# Substitutions in a nanobody against an MmcQ-like protein

The surface that concerns us on this bacterial MmcQ-like protein is mostly helical, with a few loop residues alongside, and it mixes charged, polar and hydrophobic side chains. Our binder is a nanobody, with binding loops CDR1, CDR2 and CDR3.

Target sequence: MDFEMLKKYLFDLPESKLEFPFGTDTMVFKVMGKMFALISWQAEPLRLSLKCDPDLSVHLREVHEAITPGYHMSKIHWNTVIIDGSLEDELITEMIDHSYQSVVDLLPKRLKKQLEKNILKAEKAKQEWKTNPPIEM

Starting binder: EVQLVESGGGLVKPGGSLRLSCAASGFLVFPYKMAWFRQAPGKEREFVSKINTVGNIKYADSVKGRFTISRDNAKNSLYLQMNSLRAEDTAVYYCARVDLAEGESRDIWGQGTLVTVSS

Co-folded model of the target and the binder:
């Protein structure tokens, strides 16, 4: 997993927004205003911070040296993943999915409903494109 | 009142096809990781296919090339198209929303739909 692949995966999550609230050294990905991923993109190796279930966090840290307690985040709910080649790409993307889903599950009902509406609008637009693509020459 | 309800199971001859449906209520199937599992009599439940948040798909080796998972977000449903069915595909098929942690209280399972492949 390299920086470009990681960035693309995070951008492709529904309603994912990139911000820099802590300065240009840290990329923060948010959904409905809540952080779900942070990248220290100038770090070598890259560091990716993700929200994680506390029990799963303990297990992952026991099995993988590259998974450490969250940096400047709740160490109970956040892990920092060191992208040093020791972790399979599928594990990294599954941890990203878990973080995204965990943040969405904890959204206030109002924001969760708004997110659902936004996703349905985006899916309807994609279906209209597939059914009625722009014609031309 | 979060639910997953499978349908489309039945009796089919070897070489035949079935399309399973899984309707979700109480939540949107998108953007969650969704999966199909199956359990044959006397065996443990086994993985069949999954589709993740960005649409990447995985299949068990035993079904690759024969089964196709899909998600229709407008209908809030997950599907499994099963072609070239074999006797060993006979099982109860389950739709699920699952996470990395097995046994998480956030896991959601349907009650299952029976598929019987018999000559």
């Amino acid at each position: 997993m390299d920086f470009e692949m990681l960035k693309k995966y995070l951008f492709d999550l529904p309603e994912s927004k990139l911000e820099f609230p802590f300065g240009t050294d840290t990329m923060v990905f948010k959904v409905m205003g809540k952080m779900f991923a942070l990248i220290s993109w100038q770090a070598e190796p890259l560091r990716l911070s993700l929200k994680c279930d506390p029990d799963l966090s303990v297990h992952l840290r026991e099995v993988h040296e590259a998974i450490t307690p969250g940096y400047h985040m709740s160490k109970i709910h956040w892990n920092t993943v060191i992208i040093d080649g020791s972790l399979e790409d599928e594990l990294i993307t599954e941890m990203i999915d878990h973080s995204y889903q965990s943040v969405v599950d904890l959204l206030p009902k109002r924001l969760k409903k708004q997110l659902e509406k936004n996703i349905l609008k985006a899916e309807k637009a994609k279906q209209e494109w597939k059914t009625n693509p722009p014609i031309e020459m | 009142e979060v639910q997953l309800v499978e349908s489309g199971g039945g009796l089919v001859k070897p070489g035949g096809s079935l399309r399973l449906s899984c309707a979700a209520s109480g939540f949107l199937v998108f953007p969650y990781k969704m999966a199909w599992f199956r359990q044959a009599p006397g065996k443990e439940r086994e993985f069949v296919s999954k589709i993740n948040t960005v649409g990447n798909i995985k299949y068990a080796d035993s079904v690759k090339g024969r089964f196709t998972i899909s998600r229709d977000n407008a209908k809030n449903s997950l599907y499994l198209q099963m072609n070239s069915l074999r006797a060993e595909d006979t099982a109860v098929y389950y739709c699920a929303r699952v996470d990395l942690a097995e046994g998480e209280s956030r896991d959601i399972w349907g009650q299952g739909t029976l598929v019987t492949v018999s000559s």

None of these binders has been made or assayed; structures and binding effects alike are computed. Each candidate carries one binder substitution and is compared with the parent, the best design so far. Numbering runs sequentially along each chain, without an antibody scheme.

## Arginine 106 to tryptophan

What would you expect from changing arginine 106 to tryptophan in CDR3?

Prediction: Weaker binding, likely. Neither this candidate nor the starting binder can be placed reliably on the target, so contacts cannot tell us why.

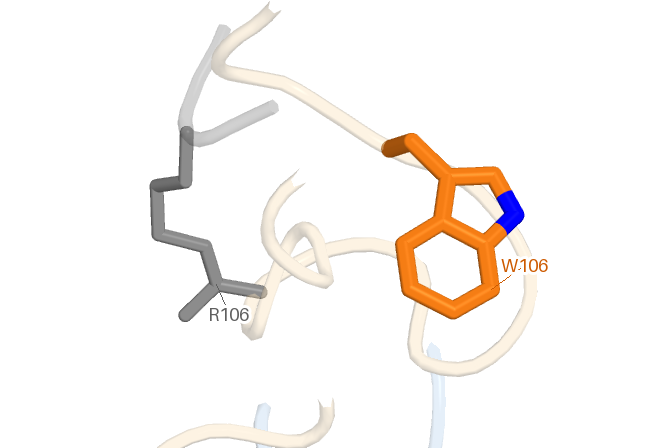
Arginine 106 to tryptophan, with the old binder overlaid on the new pose: the old side chain is gray, the new one orange, and target residues, otherwise blue, are too distant to draw. Throughout, dashed lines are the polar contacts of just the one model drawn; the text follows the consensus of the predictions, so the two can differ.

## Proline 31 to isoleucine

Is binding preserved, improved or reduced on changing proline 31 to isoleucine in CDR1?

Prediction: Greatly improved. The binder now takes a credible pose, with Ile31 against target Val104 and Ile119. Isoleucine offers more hydrophobic surface and lifts proline's backbone constraint, and either may help. This candidate becomes the parent.

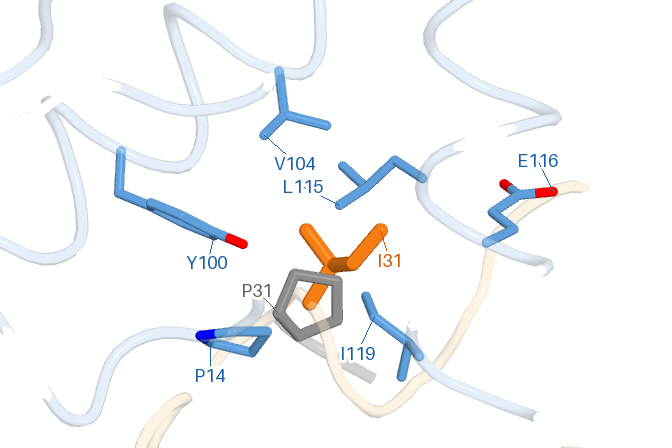
Proline 31 to isoleucine, with target Tyr100, Val104 and Ile119.

## Threonine 53 to arginine

Can anyone tell me whether changing threonine 53 to arginine in CDR2 loses or gains affinity?

Prediction: It gains affinity. Threonine touches target Leu13, Pro14 and Tyr100 and hydrogen-bonds to Gln101. Arginine keeps Leu13, hydrogen-bonds to target Tyr9 and forms a salt bridge with Asp97, a plausible source of the gain.

Elsewhere, binder Leu28 reaches target Leu120 and binder Arg97 pairs with target Asp105, while binder Ile31 leaves its two partners and binder Lys50 parts from target Glu90. We carry Arg53 forward.

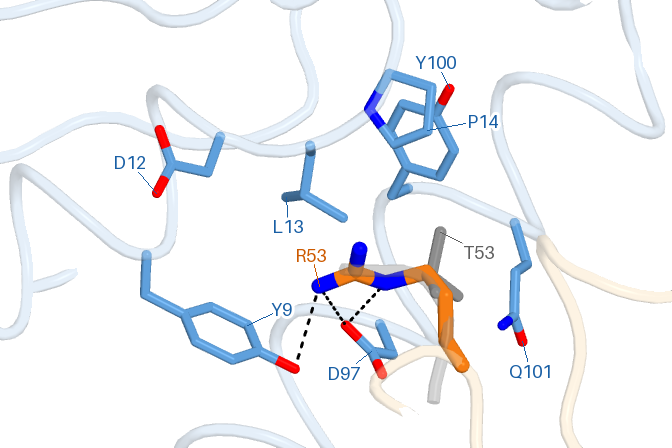
Threonine 53 to arginine, with target Tyr9, Leu13, Asp97 and Gln101.

## Lysine 33 to glycine

Any binding benefit from lysine 33 to glycine in CDR1?

Prediction: None; it is a serious liability. Lysine forms a salt bridge with target Glu94, whereas glycine only grazes target Gln101. The lost charge pair, and perhaps a looser loop, seem to outweigh a new contact between binder Leu100 and target His98.

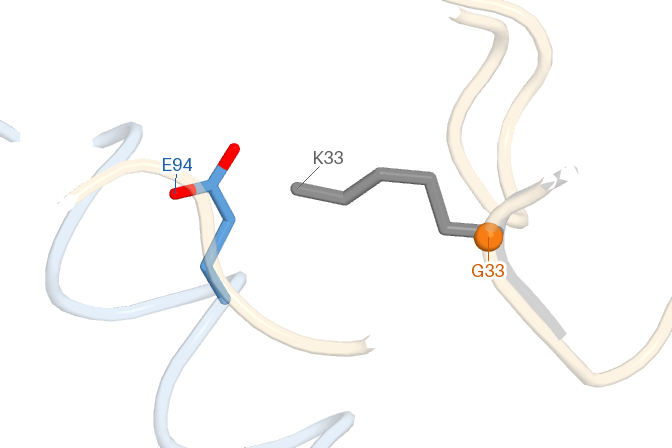
Lysine 33 to glycine, with target Glu94.

## Phenylalanine 30 to serine

What should happen if we change phenylalanine 30 to serine in CDR1?

Prediction: Stronger binding, probably. The ring lies against target Ile119, Leu120 and Glu123; serine trades that packing for a hydrogen bond to Glu123. A small hydroxyl may suit the neighboring carboxylate better than a bulky ring does. Ser30 joins the parent.

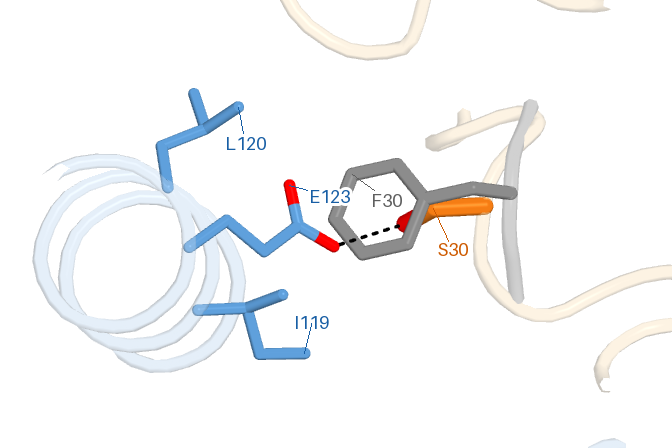
Phenylalanine 30 to serine, with target Ile119, Leu120 and Glu123.

## Isoleucine 31 to glutamine

Does isoleucine 31 to glutamine preserve, improve or reduce binding?

Prediction: Binding is reduced. In this parent, Ile31 rests on target Tyr100 and its backbone hydrogen-bonds to target Gln101. Glutamine touches target Ile119 instead. Binder Tyr32 and Arg97 both lose target Asp105, and new contacts, including binder Tyr32 with target Gln101, apparently fail to compensate.

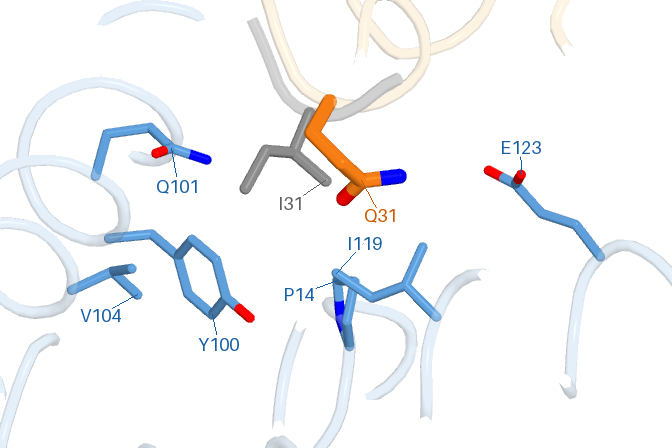
Isoleucine 31 to glutamine, with target Tyr100, Gln101 and Ile119.

## Leucine 28 to tryptophan

Would you say leucine 28 to tryptophan, in CDR1, gains or loses affinity?

Prediction: It loses a great deal. Leucine nestles against target Glu116, Ile119 and Leu120. Tryptophan adds target Val104 and Lys112 but gives up Leu120, while binder Ser30 loses its hydrogen bond and binder Tyr32 its packing against target Asp105. The large ring probably displaces its neighbors.

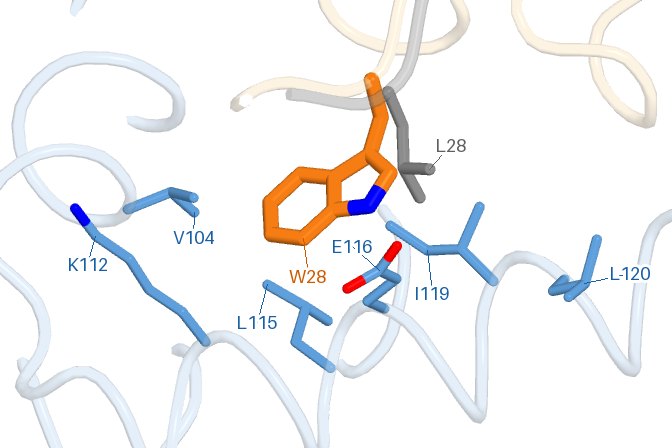
Leucine 28 to tryptophan, with target Val104, Lys112, Glu116, Ile119 and Leu120.

## Aspartate 99 to glutamate

Is anything gained by changing aspartate 99 to glutamate in CDR3?

Prediction: No, it is a liability. Both acids hydrogen-bond to target His98, but glutamate no longer packs against it. The longer side chain also brings negative charge near target Asp105, which suggests repulsion.

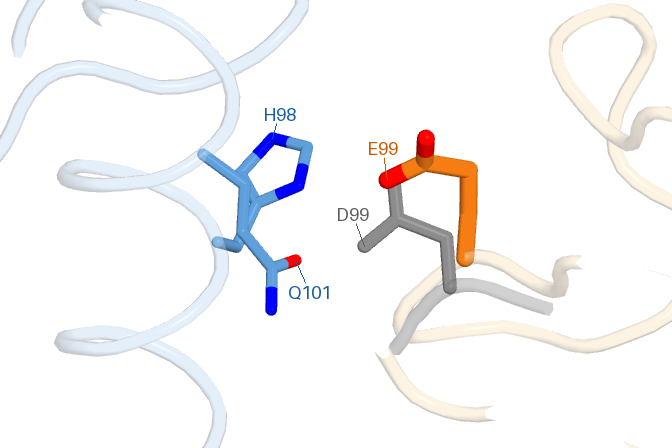
Aspartate 99 to glutamate, with target His98 and Gln101.

## Leucine 28 to lysine

What do you expect from leucine 28 to lysine?

Prediction: Much weaker binding, likely. Lysine keeps contact with target Glu116 but loses Ile119 and Leu120, and the binder shifts position. Even with an acid nearby, this patch seems to need a medium-sized hydrophobic side chain.

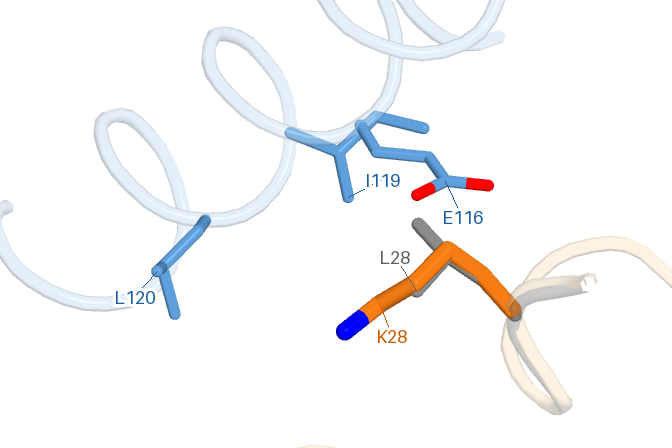
Leucine 28 to lysine, with target Glu116, Ile119 and Leu120.

## Valine 54 to leucine

Is binding preserved, improved or reduced after valine 54 to leucine in CDR2?

Prediction: Roughly preserved. Either side chain merely brushes target Tyr9, so the extra carbon presumably has little to do. Binder Arg53 loses its packing against target Asp97 but retains the salt bridge. The parent keeps valine.

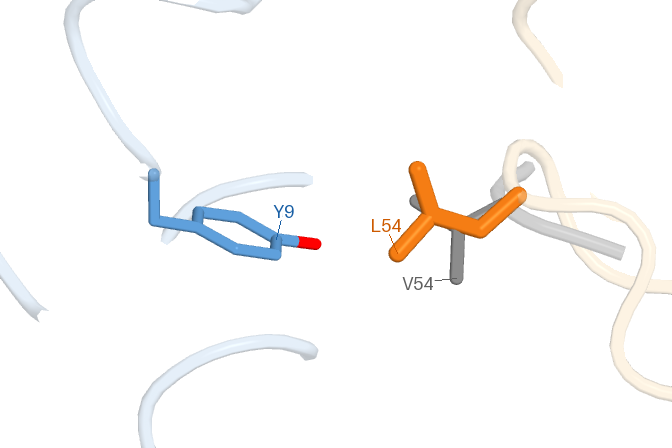
Valine 54 to leucine, with target Tyr9.

## Arginine 53 to isoleucine

Who can tell me whether arginine 53 to isoleucine loses or gains affinity?

Prediction: It loses heavily. Isoleucine touches target Leu13, Pro14, Asp97, Tyr100 and Gln101, yet cannot replace arginine's bonds to Tyr9 and Asp97. Binder Ser30, Ile31 and Arg97 also lose polar contacts, though others form. Broad packing appears a poor exchange for matched charge.

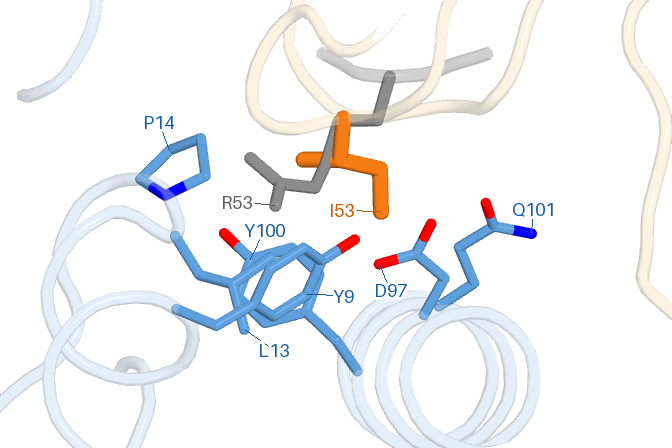
Arginine 53 to isoleucine, with target Tyr9, Leu13, Pro14 and Asp97.

## Serine 30 to arginine

Any benefit from serine 30 to arginine?

Prediction: None; binding weakens. Arginine replaces serine's hydrogen bond to target Glu123 with packing and a salt bridge, so the contacts alone do not explain the loss. Immobilizing and desolvating a long side chain may cost more than the pairing returns.

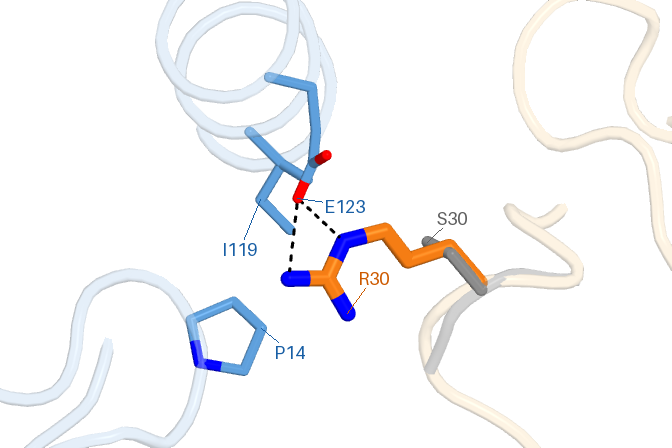
Serine 30 to arginine, with target Pro14, Ile119 and Glu123.

## Tyrosine 32 to asparagine

What would follow from changing tyrosine 32 to asparagine in CDR1?

Prediction: Expect far weaker binding. Tyrosine lies against target Gln101 and Asp105 and hydrogen-bonds to the latter. Asparagine scarcely reaches Gln101 and is probably too short for either job. Binder Ile31, Arg53 and Arg106 lose contacts as well.

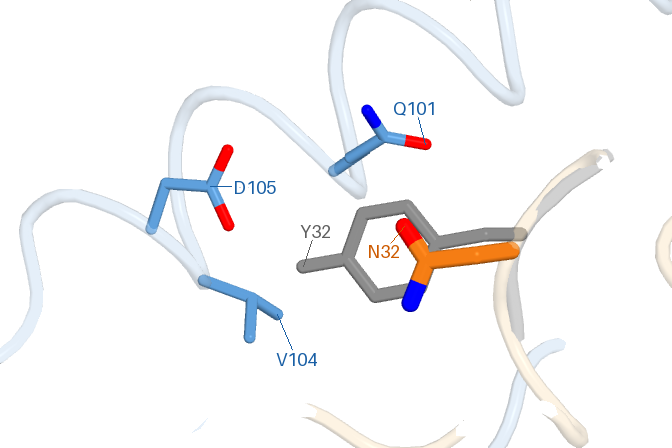
Tyrosine 32 to asparagine, with target Gln101, Val104 and Asp105.

## Isoleucine 31 to threonine

With isoleucine 31 to threonine, is binding preserved, improved or reduced?

Prediction: Sharply reduced. Threonine keeps the backbone hydrogen bond to target Gln101 but exchanges target Tyr100 for Ile119. Despite new polar contacts elsewhere, target Asp105 loses packing from binder Tyr32 and its salt bridge with binder Arg97. As with glutamine, a polar side chain seems to seat the loop less well.

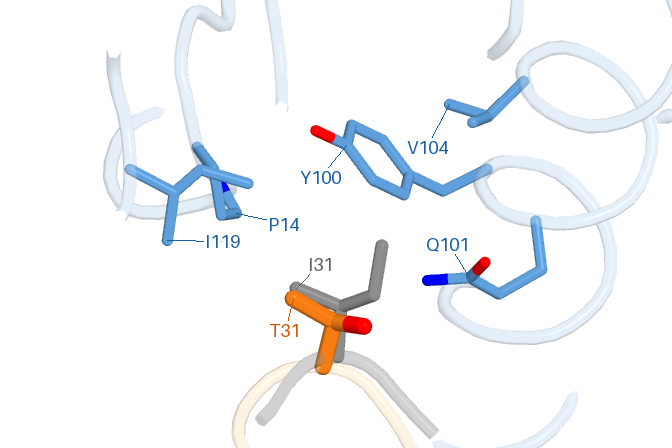
Isoleucine 31 to threonine, with target Tyr100, Gln101 and Ile119.

## Arginine 53 to glutamate

Does arginine 53 to glutamate gain or lose affinity relative to the parent?

Prediction: It loses a great deal. Arginine's contacts with target Tyr9, Leu13 and Asp97 give way to a binder with no dependable pose. Repulsion from Asp97 is a reasonable guess, though we have no new contacts to inspect.

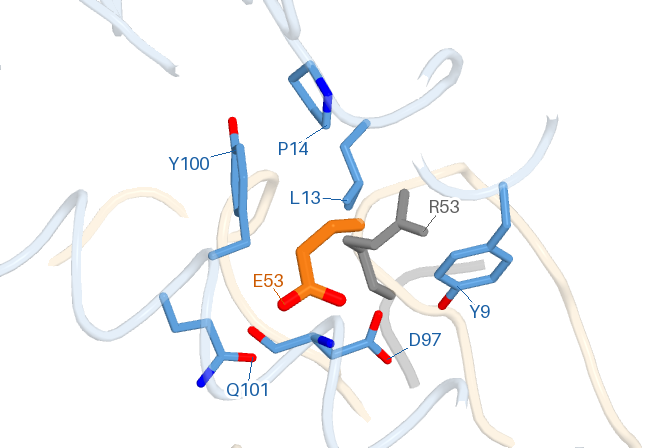
Arginine 53 to glutamate, with target Tyr9, Leu13 and Asp97.

## Glycine 26 to tyrosine

Does binding benefit from glycine 26 to tyrosine in CDR1?

Prediction: No real benefit, no real harm. Glycine skims target Lys112 and Glu116, and tyrosine only skims Glu116. The position seems too peripheral for the ring to matter, and glycine stays.

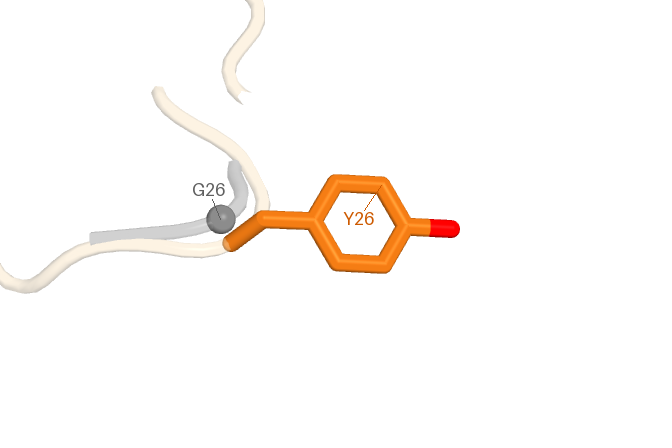
Glycine 26 to tyrosine, with no target residue near enough to draw.

## Arginine 106 to alanine

What would you anticipate from arginine 106 to alanine?

Prediction: Weaker binding, probably. In the current parent, arginine leans on Asp53, in a target loop, and forms a salt bridge with it. Alanine makes no lasting contact, so the missing charge pair is the likely cost.

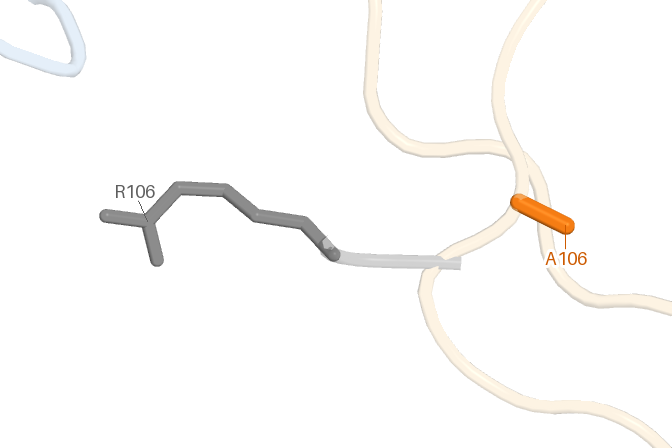
Arginine 106 to alanine, with the old binder overlaid on the new pose and no target residue near enough to draw.

## Arginine 53 to asparagine

Is binding preserved, improved or reduced by arginine 53 to asparagine?

Prediction: Greatly reduced. Asparagine still touches target Leu13 and Asp97, but lacks the salt bridge and the hydrogen bond to target Tyr9. Other contacts rearrange much as they do with isoleucine. Polarity apparently cannot stand in for arginine's reach and charge.

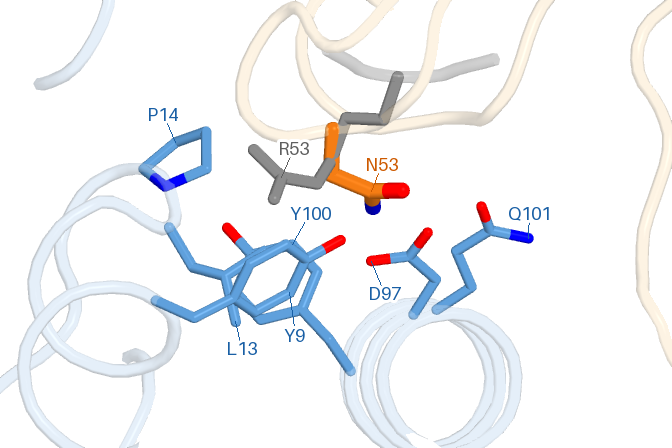
Arginine 53 to asparagine, with target Tyr9, Leu13 and Asp97.

## What does this target want from a binder?

The best design combines proline 31 to isoleucine, threonine 53 to arginine and phenylalanine 30 to serine, and is predicted to bind far better than the start, with a confidently modelled interface.

Final binder: EVQLVESGGGLVKPGGSLRLSCAASGFLVSIYKMAWFRQAPGKEREFVSKINRVGNIKYADSVKGRFTISRDNAKNSLYLQMNSLRAEDTAVYYCARVDLAEGESRDIWGQGTLVTVSS

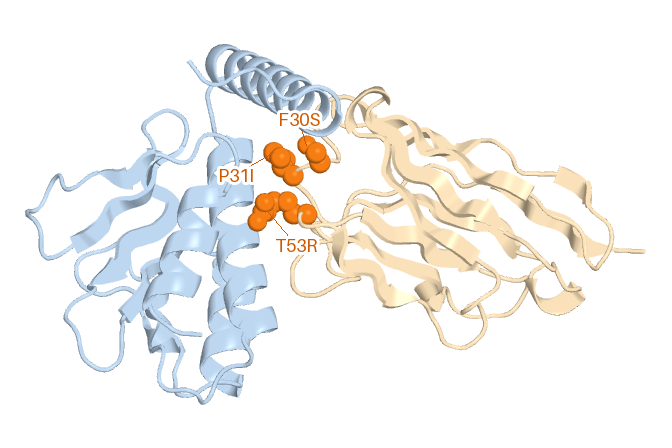
The whole final complex, with the target pale blue, the binder pale orange and side chains that differ from the start as orange spheres.

In CDR1, the predictions favor medium-sized hydrophobic residues at 28 and 31, facing target Ile119 and Leu120 and target Tyr100 respectively. They also favor a small hydroxyl at 30 for target Glu123, and tyrosine at 32 for target Gln101 and Asp105.

Opposite several target acids they favor positive charge: binder Arg53 at Asp97, binder Lys33 at Glu94 and, less strongly, binder Arg106 at Asp53. The short binder Asp99 suits target His98. The model also pairs binder Lys58 and Arg97 with target Glu90 and Asp105, and sets binder Leu100 against target Leu56, Leu60 and Met95, though no candidate probes these positions.

The predictions argue against large side chains at binder position 30, extra bulk or charge at 28, proline or polar residues at 31, shortening 32 or 33, lengthening the acid at 99, and neutralizing or reversing the charge at 53. Added bulk at the peripheral positions 26 and 54 is expected to buy nothing.